An acidic protein surface interrupted by aromatic and aliphatic side chains poses a double problem: a binder has to cover the greasy patches without stripping water from carboxylates that it leaves unpaired. Such a site, spread over helices, strands and loops of the regulator of ribonuclease activity B from Pseudoalteromonas atlantica, was the target of an antibody Fv. All structures and effects on binding described here came from computation, and none from experiment.

Target sequence: MSTEEQAEWFEFNQETVEALIEDGSDSTKPHTIEYHFAGDDFDVLEKAAVDAFKAGFEVGDAEELMLDDGGTIFCFDAVVERLLDVDLINADTVKLLAIAQKQNVQFDGWGTYFIES

Starting Fv: VH: QVQLVQSGAEVKKPGSSVKVSCKASGGSSKFATLNWVRQAPGQGLEWMGGIKLLLGLSNYAQKFQGRVTITADKSTSTAYMELSSLRSEDTAVYYCARRRPTRHYGAIAFDVWGQGTTVTVSS VL: QSVLTQPPSASGTPGQRVTISCSGSSSNIEEASINWYQQLPGTAPKLLIYDDNIRLSGVPDRFSGSKSGTSASLAISGLQSEDEADYYCAAWAYSDTTYVFGGGIKLTVL

This is the structural model for those sequences.
Amino acid sequence: MSTEEQAEWFEFNQETVEALIEDGSDSTKPHTIEYHFAGDDFDVLEKAAVDAFKAGFEVGDAEELMLDDGGTIFCFDAVVERLLDVDLINADTVKLLAIAQKQNVQFDGWGTYFIES
Amino acid sequence: QVQLVQSGAEVKKPGSSVKVSCKASGGSSKFATLNWVRQAPGQGLEWMGGIKLLLGLSNYAQKFQGRVTITADKSTSTAYMELSSLRSEDTAVYYCARRRPTRHYGAIAFDVWGQGTTVTVSS
Amino acid sequence: QSVLTQPPSASGTPGQRVTISCSGSSSNIEEASINWYQQLPGTAPKLLIYDDNIRLSGVPDRFSGSKSGTSASLAISGLQSEDEADYYCAAWAYSDTTYVFGGGIKLTVL
Repeated sequence: MSTEEQAEWFEFNQETVEALIEDGSDSTKPHTIEYHFAGDDFDVLEKAAVDAFKAGFEVGDAEELMLDDGGTIFCFDAVVERLLDVDLINADTVKLLAIAQKQNVQFDGWGTYFIES
Repeated sequence: QVQLVQSGAEVKKPGSSVKVSCKASGGSSKFATLNWVRQAPGQGLEWMGGIKLLLGLSNYAQKFQGRVTITADKSTSTAYMELSSLRSEDTAVYYCARRRPTRHYGAIAFDVWGQGTTVTVSS
Repeated sequence: QSVLTQPPSASGTPGQRVTISCSGSSSNIEEASINWYQQLPGTAPKLLIYDDNIRLSGVPDRFSGSKSGTSASLAISGLQSEDEADYYCAAWAYSDTTYVFGGGIKLTVL
């Protein structure tokens, strides 16, 4: 994994956490963080899901999506409960980028549900 | 802060194609999901499709399937929307908009919008 | 096909509270995240409310969103002349895999 890619994701994480807090999500409560992975080979993506599970994440089944040119992409989420804290999400991101590099799949960011106070 | 700047106005003849660009800049724009929404004169908003810049993964409204192609240039954080077989009813302002990165795949809101690109289709 | 229905127009006077509605099926309203956009004449739309009732940072607190059953509402209290605009509800229609805007409602401030 490149240090440039990692730094870009840290910037994304900072911006996303700040936006949620500014809109009033309660950063003192656990959020369900869904980290997204994508790849063009189902068996390779499944290996990444196993690595994420061993790293302590809950993982969903891989889903198949059809591209407009007739190609195929597969996706799964690695899920964890975390306080909405950029340091915790960055630490997860470091682990997940390493898994993505190892298995030659794409880490594709994360999303969460807004938590009211 | 992410900003979206679109290409300039276009005048096209029926049967031709138009390609509109949308450049995302600032913040973490490389990872944006960009969407295309059009508005015919005096009409409401109509979603056409979108693309995740990082993956190049696009989706389309069923109405436009087969006529619209949305692509990305990851190196410039730019999305392109090409609409083919133009008709007079395709005359509209075409907006690009960023999906707010705050929720899972099914939760979609557009929090940053481009300035719009006017496309006029006339003979 | 997924549809979000809004009345074509509404009006109010400065200082009043107005409510703008959006209706649809259970899957398009009750089970969806409803967003609200304001469009001033000649400008791009602006997100006001997302996920039913979350106000985007920077939007005045006189705007509020709510949802009950198959109806969603945008309330504007303390109505001001600059609130004269078109207002759209919108949601991702999961069953149709499409993003749907309501038809829009023109709010006139008298």

Residues were numbered sequentially along each chain, not by an antibody scheme, and binder residues are marked heavy or light. Each mutant carried one or more swaps and was compared with the template, the best design up to that point.

## Mutant 1

Light L56P left predicted affinity essentially unchanged. Leucine at this CDR-L2 position had only grazed target Asp23, and proline did the same, so there was probably little to gain or lose. Some heavy-chain contacts shifted without net effect, and the starting design remained the template.

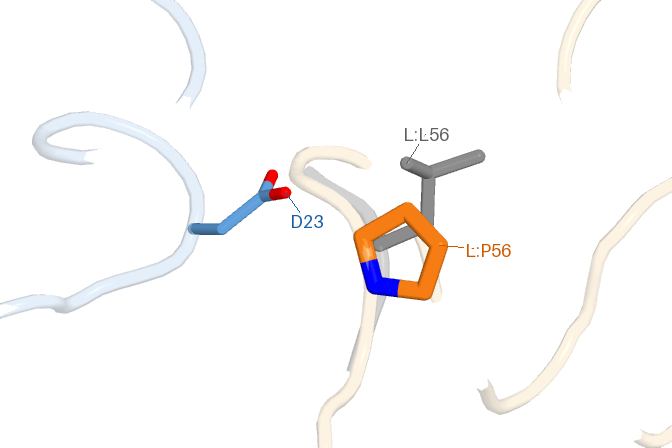
Light L56P beside target Asp23, with the old side chain in gray, the new one in orange and the target in blue. Dashes in these pictures mark polar contacts in a single prediction; the text counts only contacts that most of the models share.

## Mutant 2

Heavy F31L was predicted to be harmless but no help, and was not kept. In CDR-H1, leucine lay against target Glu8, Trp9 and Phe12 just as phenylalanine had, suggesting that this helical patch did not require an aromatic partner. Nearby, heavy Lys30 stopped packing against target Glu8 and gained a salt bridge to Glu4.

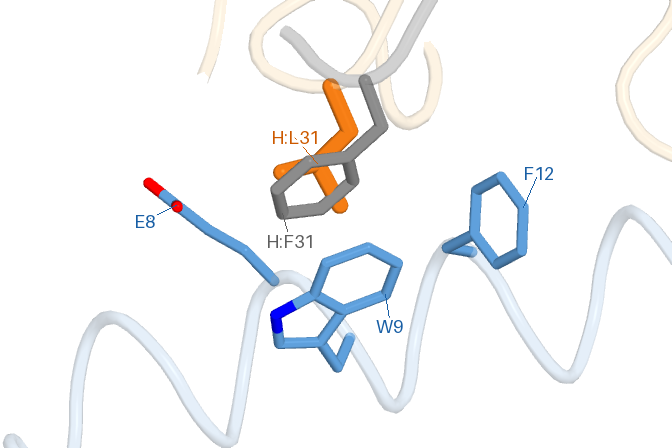
Heavy F31L with target Glu8, Trp9 and Phe12.

## Mutant 3

Heavy L54K came out level in the prediction. The CDR-H2 leucine had rested on target Trp9 and Gln106. Lysine kept the tryptophan contact, formed a salt bridge with target Glu5 and hydrogen-bonded to the backbone of Phe107. The cost of partly desolvating a charge may have cancelled these gains, and the template kept its leucine.

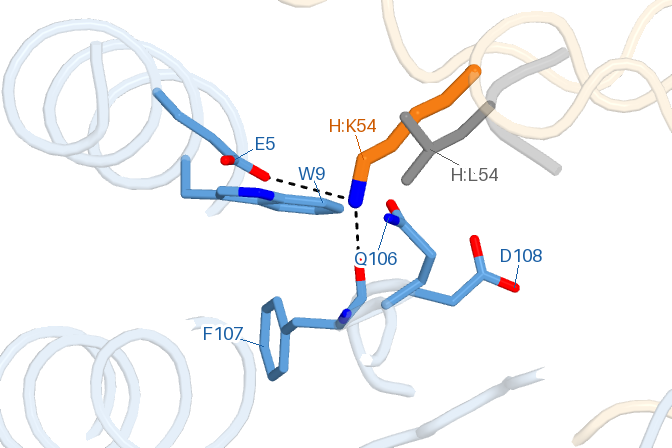
Heavy L54K among target Glu5, Trp9, Gln106 and Phe107.

## Mutant 4

For heavy T102Y, the predicted effect was neutral. Threonine in CDR-H3 had packed against target Leu20. Tyrosine retained that contact, reached target Thr16 and hydrogen-bonded to Asp23, while its main chain paired with that of Thr112. The contacts did not explain why this richer arrangement brought no advantage, and the swap was dropped.

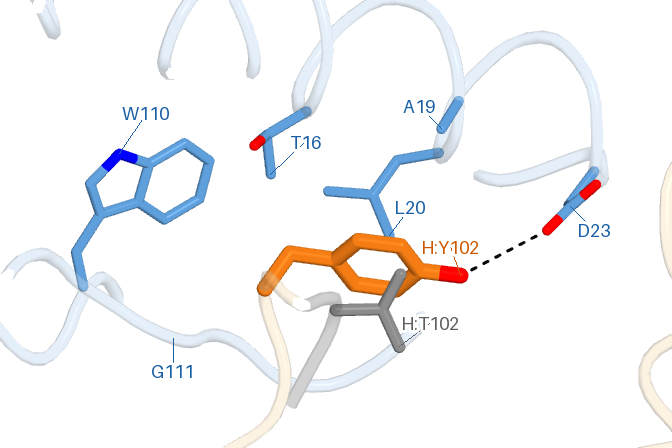
Heavy T102Y near target Thr16, Leu20 and Asp23.

## Mutant 5

Heavy F31N + light L56N was predicted to diminish binding severely and was discarded. The Fv could no longer be placed reliably on the target, so no new contacts could be assigned. Heavy Phe31 had covered target Glu8, Trp9 and Phe12, whereas light Leu56 had hardly reached Asp23. A small polar amide facing the aromatic patch was therefore the likelier cause, although neither swap was tested alone.

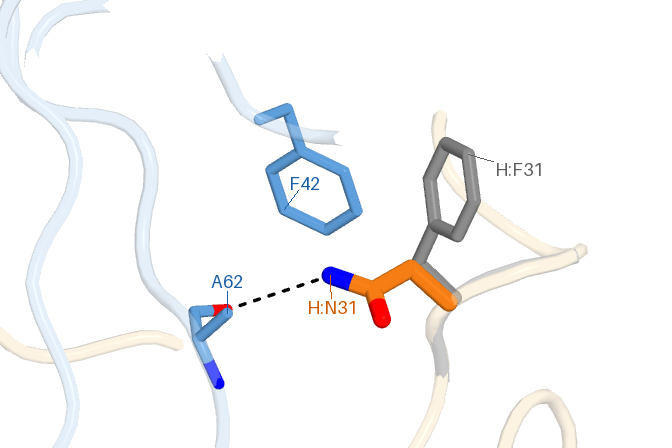
Heavy F31N, with the old binder superimposed on the new pose and target Phe42 and Ala62 drawn.

## Mutant 6

Predicted affinity held steady with light I54R. The CDR-L2 isoleucine had leaned on target Phe114. Arginine preserved this contact and added a salt bridge to target Glu116 and a hydrogen bond to the Asp23 backbone, while light Ser57 lost its packing against target Glu22. Exposed ion pairs compete with water and often yield little, which may have applied here. The template was unchanged.

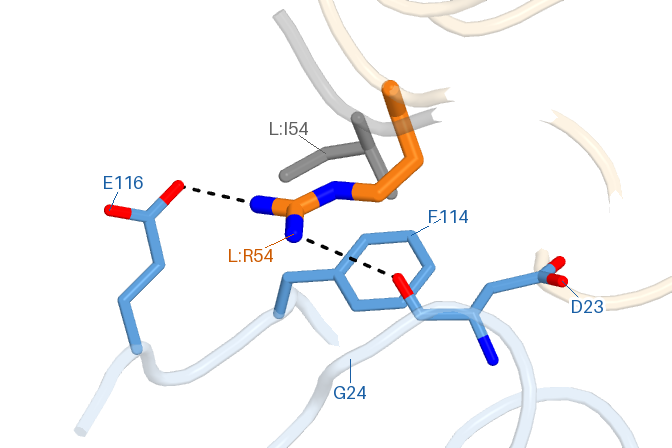
Light I54R with target Asp23, Phe114 and Glu116.

## Mutant 7

Heavy T102G was predicted to boost binding and entered the template. Glycine gave up the threonine's contact with target Leu20 and made a backbone-to-backbone hydrogen bond with Thr112. Its neighbor, heavy Arg103, also bonded to that backbone and settled against target Phe114.

Tyrosine had made the same main-chain bond without benefit, so the bond alone was an insufficient explanation. Glycine, with no side chain and a wider range of backbone angles, perhaps let CDR-H3 lie against the target with less strain.

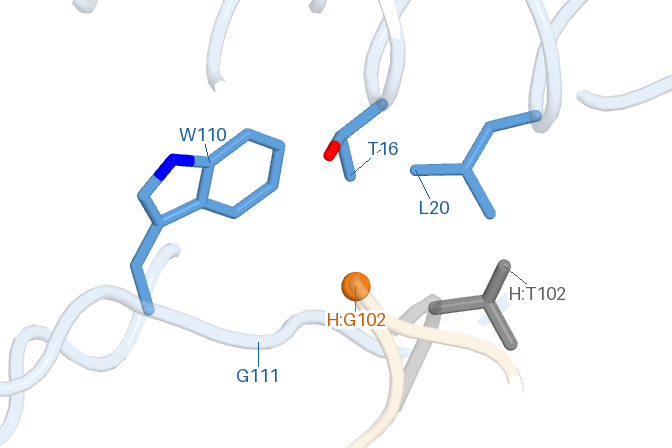
Heavy T102G near target Thr16, Leu20, Trp110 and Gly111.

## Mutant 8

Heavy S28V + F31V came out far behind in the prediction and was not retained. Heavy Ser28 had hydrogen-bonded to target Glu15 through both its hydroxyl and its backbone. Valine there touched target Glu11 and Phe12 but made neither bond. At heavy position 31, the shorter valine still met target Trp9 and Phe12 but no longer reached Glu8. Either loss could have contributed.

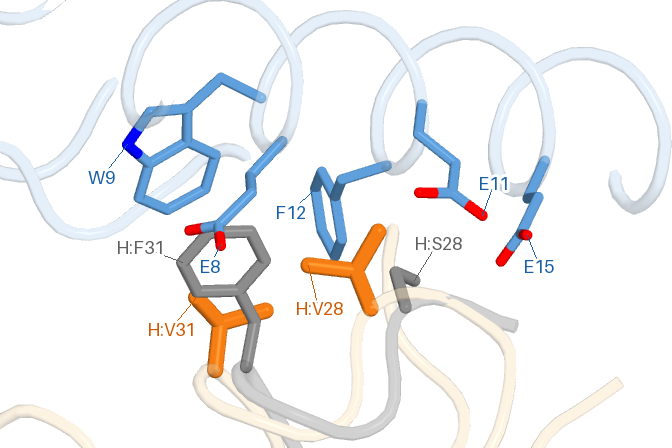
Heavy S28V + F31V along target Glu8, Trp9, Glu11, Phe12 and Glu15.

## Mutant 9

Heavy F31L, now made on the template containing T102G, increased predicted affinity and was carried forward. Leucine again covered target Glu8, Trp9 and Phe12 as phenylalanine had, and heavy Lys30 again lost its packing against Glu8. These contacts did not account for the gain. Because the same swap had been neutral in mutant 2, its value may have depended on the altered CDR-H3.

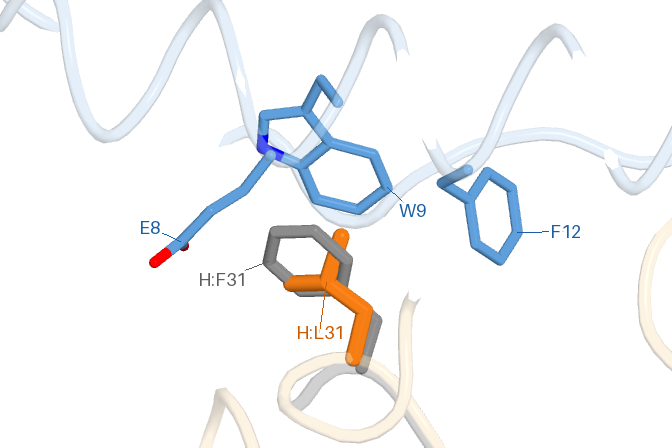
Heavy F31L facing target Glu8, Trp9 and Phe12.

## Mutant 10

Heavy R100K + H104E + Y105P made no appreciable difference to predicted binding, and the template stood. Lysine preserved the arginine's salt bridge to target Asp23. Glutamate, like histidine, paired its backbone with target Thr112 and lay against Tyr113. Proline forfeited the tyrosine's hydrogen bonds and packing with target His36 and Asp77, merely brushing Glu34. Those interactions were apparently either dispensable or offset by the other swaps.

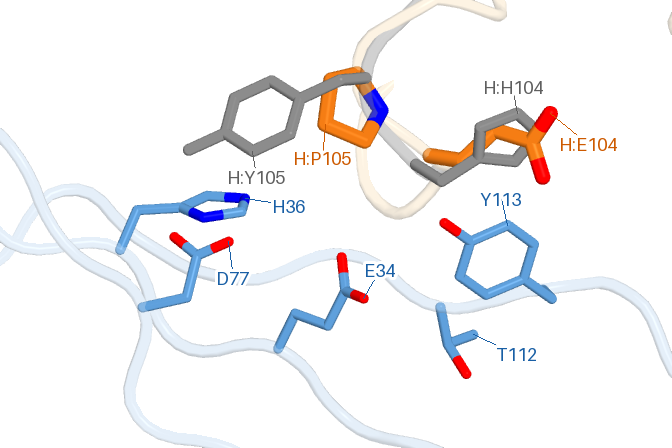
Heavy H104E + Y105P with target Glu34, His36, Asp77, Thr112 and Tyr113.

## Mutant 11

The predicted effect of heavy H104L was negative, so histidine stayed. Leucine kept the backbone bond to target Thr112 and the contact with Tyr113, and also packed against Glu34, Gly111 and Thr112. Among other shifts, heavy Arg103 lost its bond to the target backbone. Pressing a nonpolar side chain against the carboxylate of target Glu34 may have been costly, though the contacts did not settle the cause.

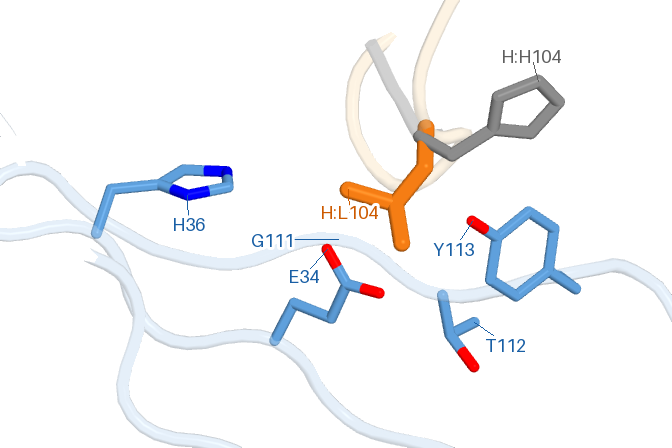
Heavy H104L among target Glu34, Gly111, Thr112 and Tyr113.

## Mutant 12

With heavy S28L, predicted affinity decreased sharply, and the swap was rejected. Like valine in mutant 8, leucine packed against target Glu11 and Phe12 but lost the serine's hydrogen bonds to Glu15. Heavy Leu31 also slipped off target Glu8. This single swap showed that changing heavy position 28 was enough for a large predicted loss, probably because extra hydrophobic contact could not replace a small donor satisfying the carboxylate.

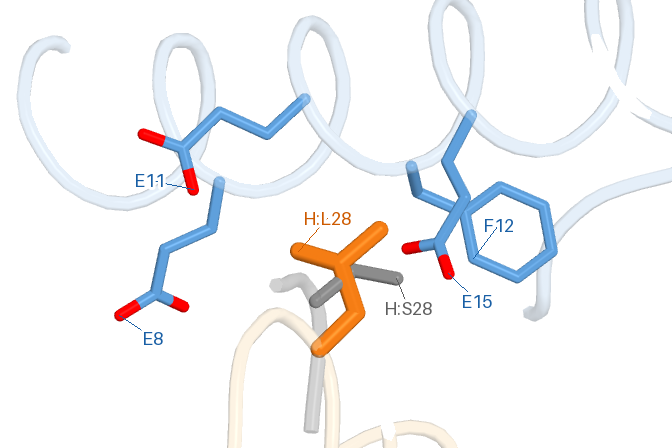
Heavy S28L beside target Glu8, Glu11, Phe12 and Glu15.

## Mutant 13

Heavy R103L + H104P came out slightly ahead in the prediction and became the template. Arginine had bonded to the backbone of target Thr112 and lain against Tyr113 and Phe114, whereas leucine only skimmed Gly111 and Thr112. Proline, which has no amide hydrogen, lost the histidine's backbone bond but packed against target Thr112 and Tyr113. The thinner contacts did not explain the gain. A stiffer loop was one possibility, but neither swap could be credited separately.

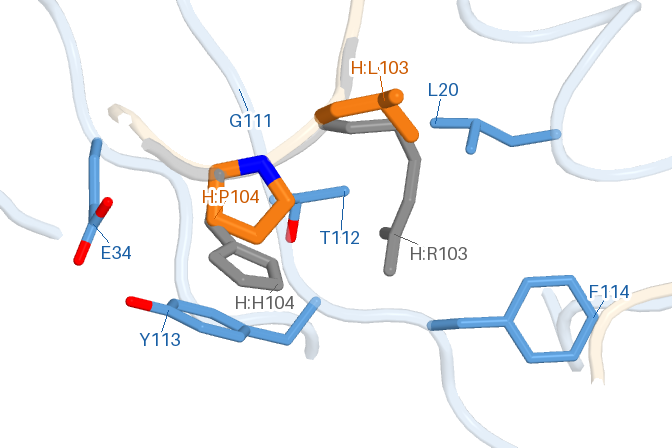
Heavy R103L + H104P near target Gly111, Thr112, Tyr113 and Phe114.

## Mutant 14

Heavy N59Y + heavy R100K + light S57R was predicted to be slightly helpful, and all three swaps were adopted. Tyrosine, like the asparagine before it, scarcely reached target Asp68, and lysine maintained the salt bridge to Asp23. Light Arg57 kept the serine's packing against target Glu22 and its backbone bond to Asp23, and added a salt bridge to Glu22. Light Asn53 also gained a hydrogen bond to target Glu116. The new ion pair on the acidic helix was a plausible contributor, although it was never isolated.

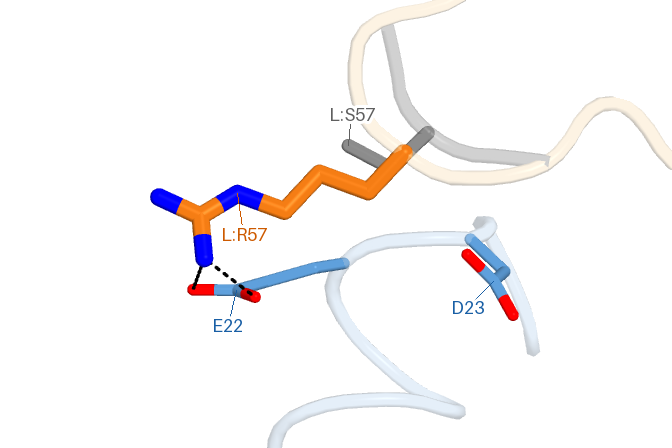
Light S57R with target Glu22 and Asp23.

## Mutant 15

Light N53S neither raised nor lowered predicted affinity noticeably. The shorter serine lost the asparagine's hydrogen bond to target Glu116 and remained only in marginal contact. That bond, near the end of the target chain, was probably worth little. Asparagine stayed in the template.

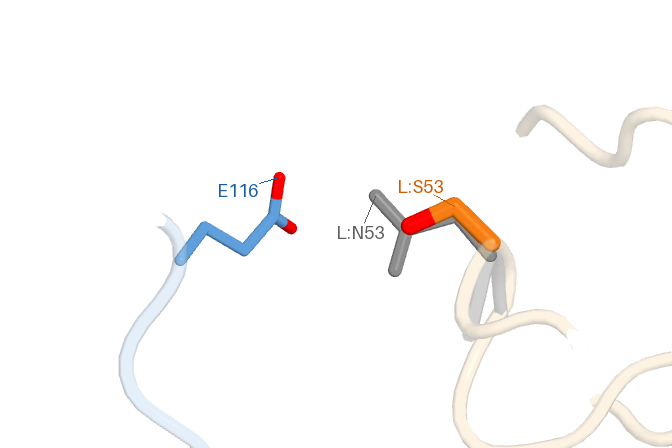
Light N53S beside target Glu116.

## Final design and preferences of the site

The best design was mutant 14, which carried heavy F31L + N59Y + R100K + T102G + R103L + H104P and light S57R. It came out far ahead of the starting Fv in the prediction, and its interface was modelled with confidence.

Final Fv: VH: QVQLVQSGAEVKKPGSSVKVSCKASGGSSKLATLNWVRQAPGQGLEWMGGIKLLLGLSYYAQKFQGRVTITADKSTSTAYMELSSLRSEDTAVYYCARRKPGLPYGAIAFDVWGQGTTVTVSS VL: QSVLTQPPSASGTPGQRVTISCSGSSSNIEEASINWYQQLPGTAPKLLIYDDNIRLRGVPDRFSGSKSGTSASLAISGLQSEDEADYYCAAWAYSDTTYVFGGGIKLTVL

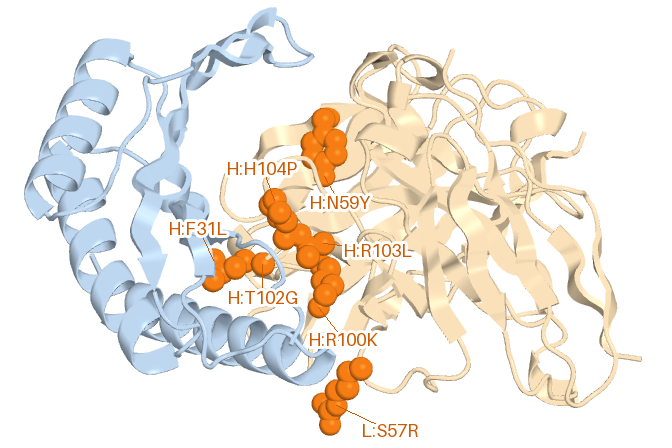
The whole final complex, with the target in pale blue, the binder in pale orange and side chains that differ from the start as orange spheres.

Along the target's first helix, the predictions favored serine at heavy position 28, bonded to target Glu15, and a sizeable hydrophobic side chain at heavy 31, ultimately leucine, over target Trp9 and Phe12. In CDR-H3 they favored glycine at heavy 102, pairing with the backbone of target Thr112, and more weakly the combination of leucine and proline at heavy 103 and 104.

Around these positions, the favored design met carboxylates with cations: heavy Lys30, Lys52 and Lys100 and light Arg57 paired with target Glu8, Asp108, Asp23 and Glu22, respectively. Heavy Leu54, Leu55 and Leu57 and light Ile54 supplied nonpolar packing. The need for most of these contacts was not tested individually, and extra salt bridges from position 54 of either chain brought no predicted gain.

The predictions argued against valine or leucine at heavy 28, against leucine at heavy 104 and, less certainly, against asparagine or valine at heavy 31. Overall, they favored covering the aromatic patch, keeping nearby carboxylates paired and bringing the CDR-H3 backbone close to the target over simply adding contacts.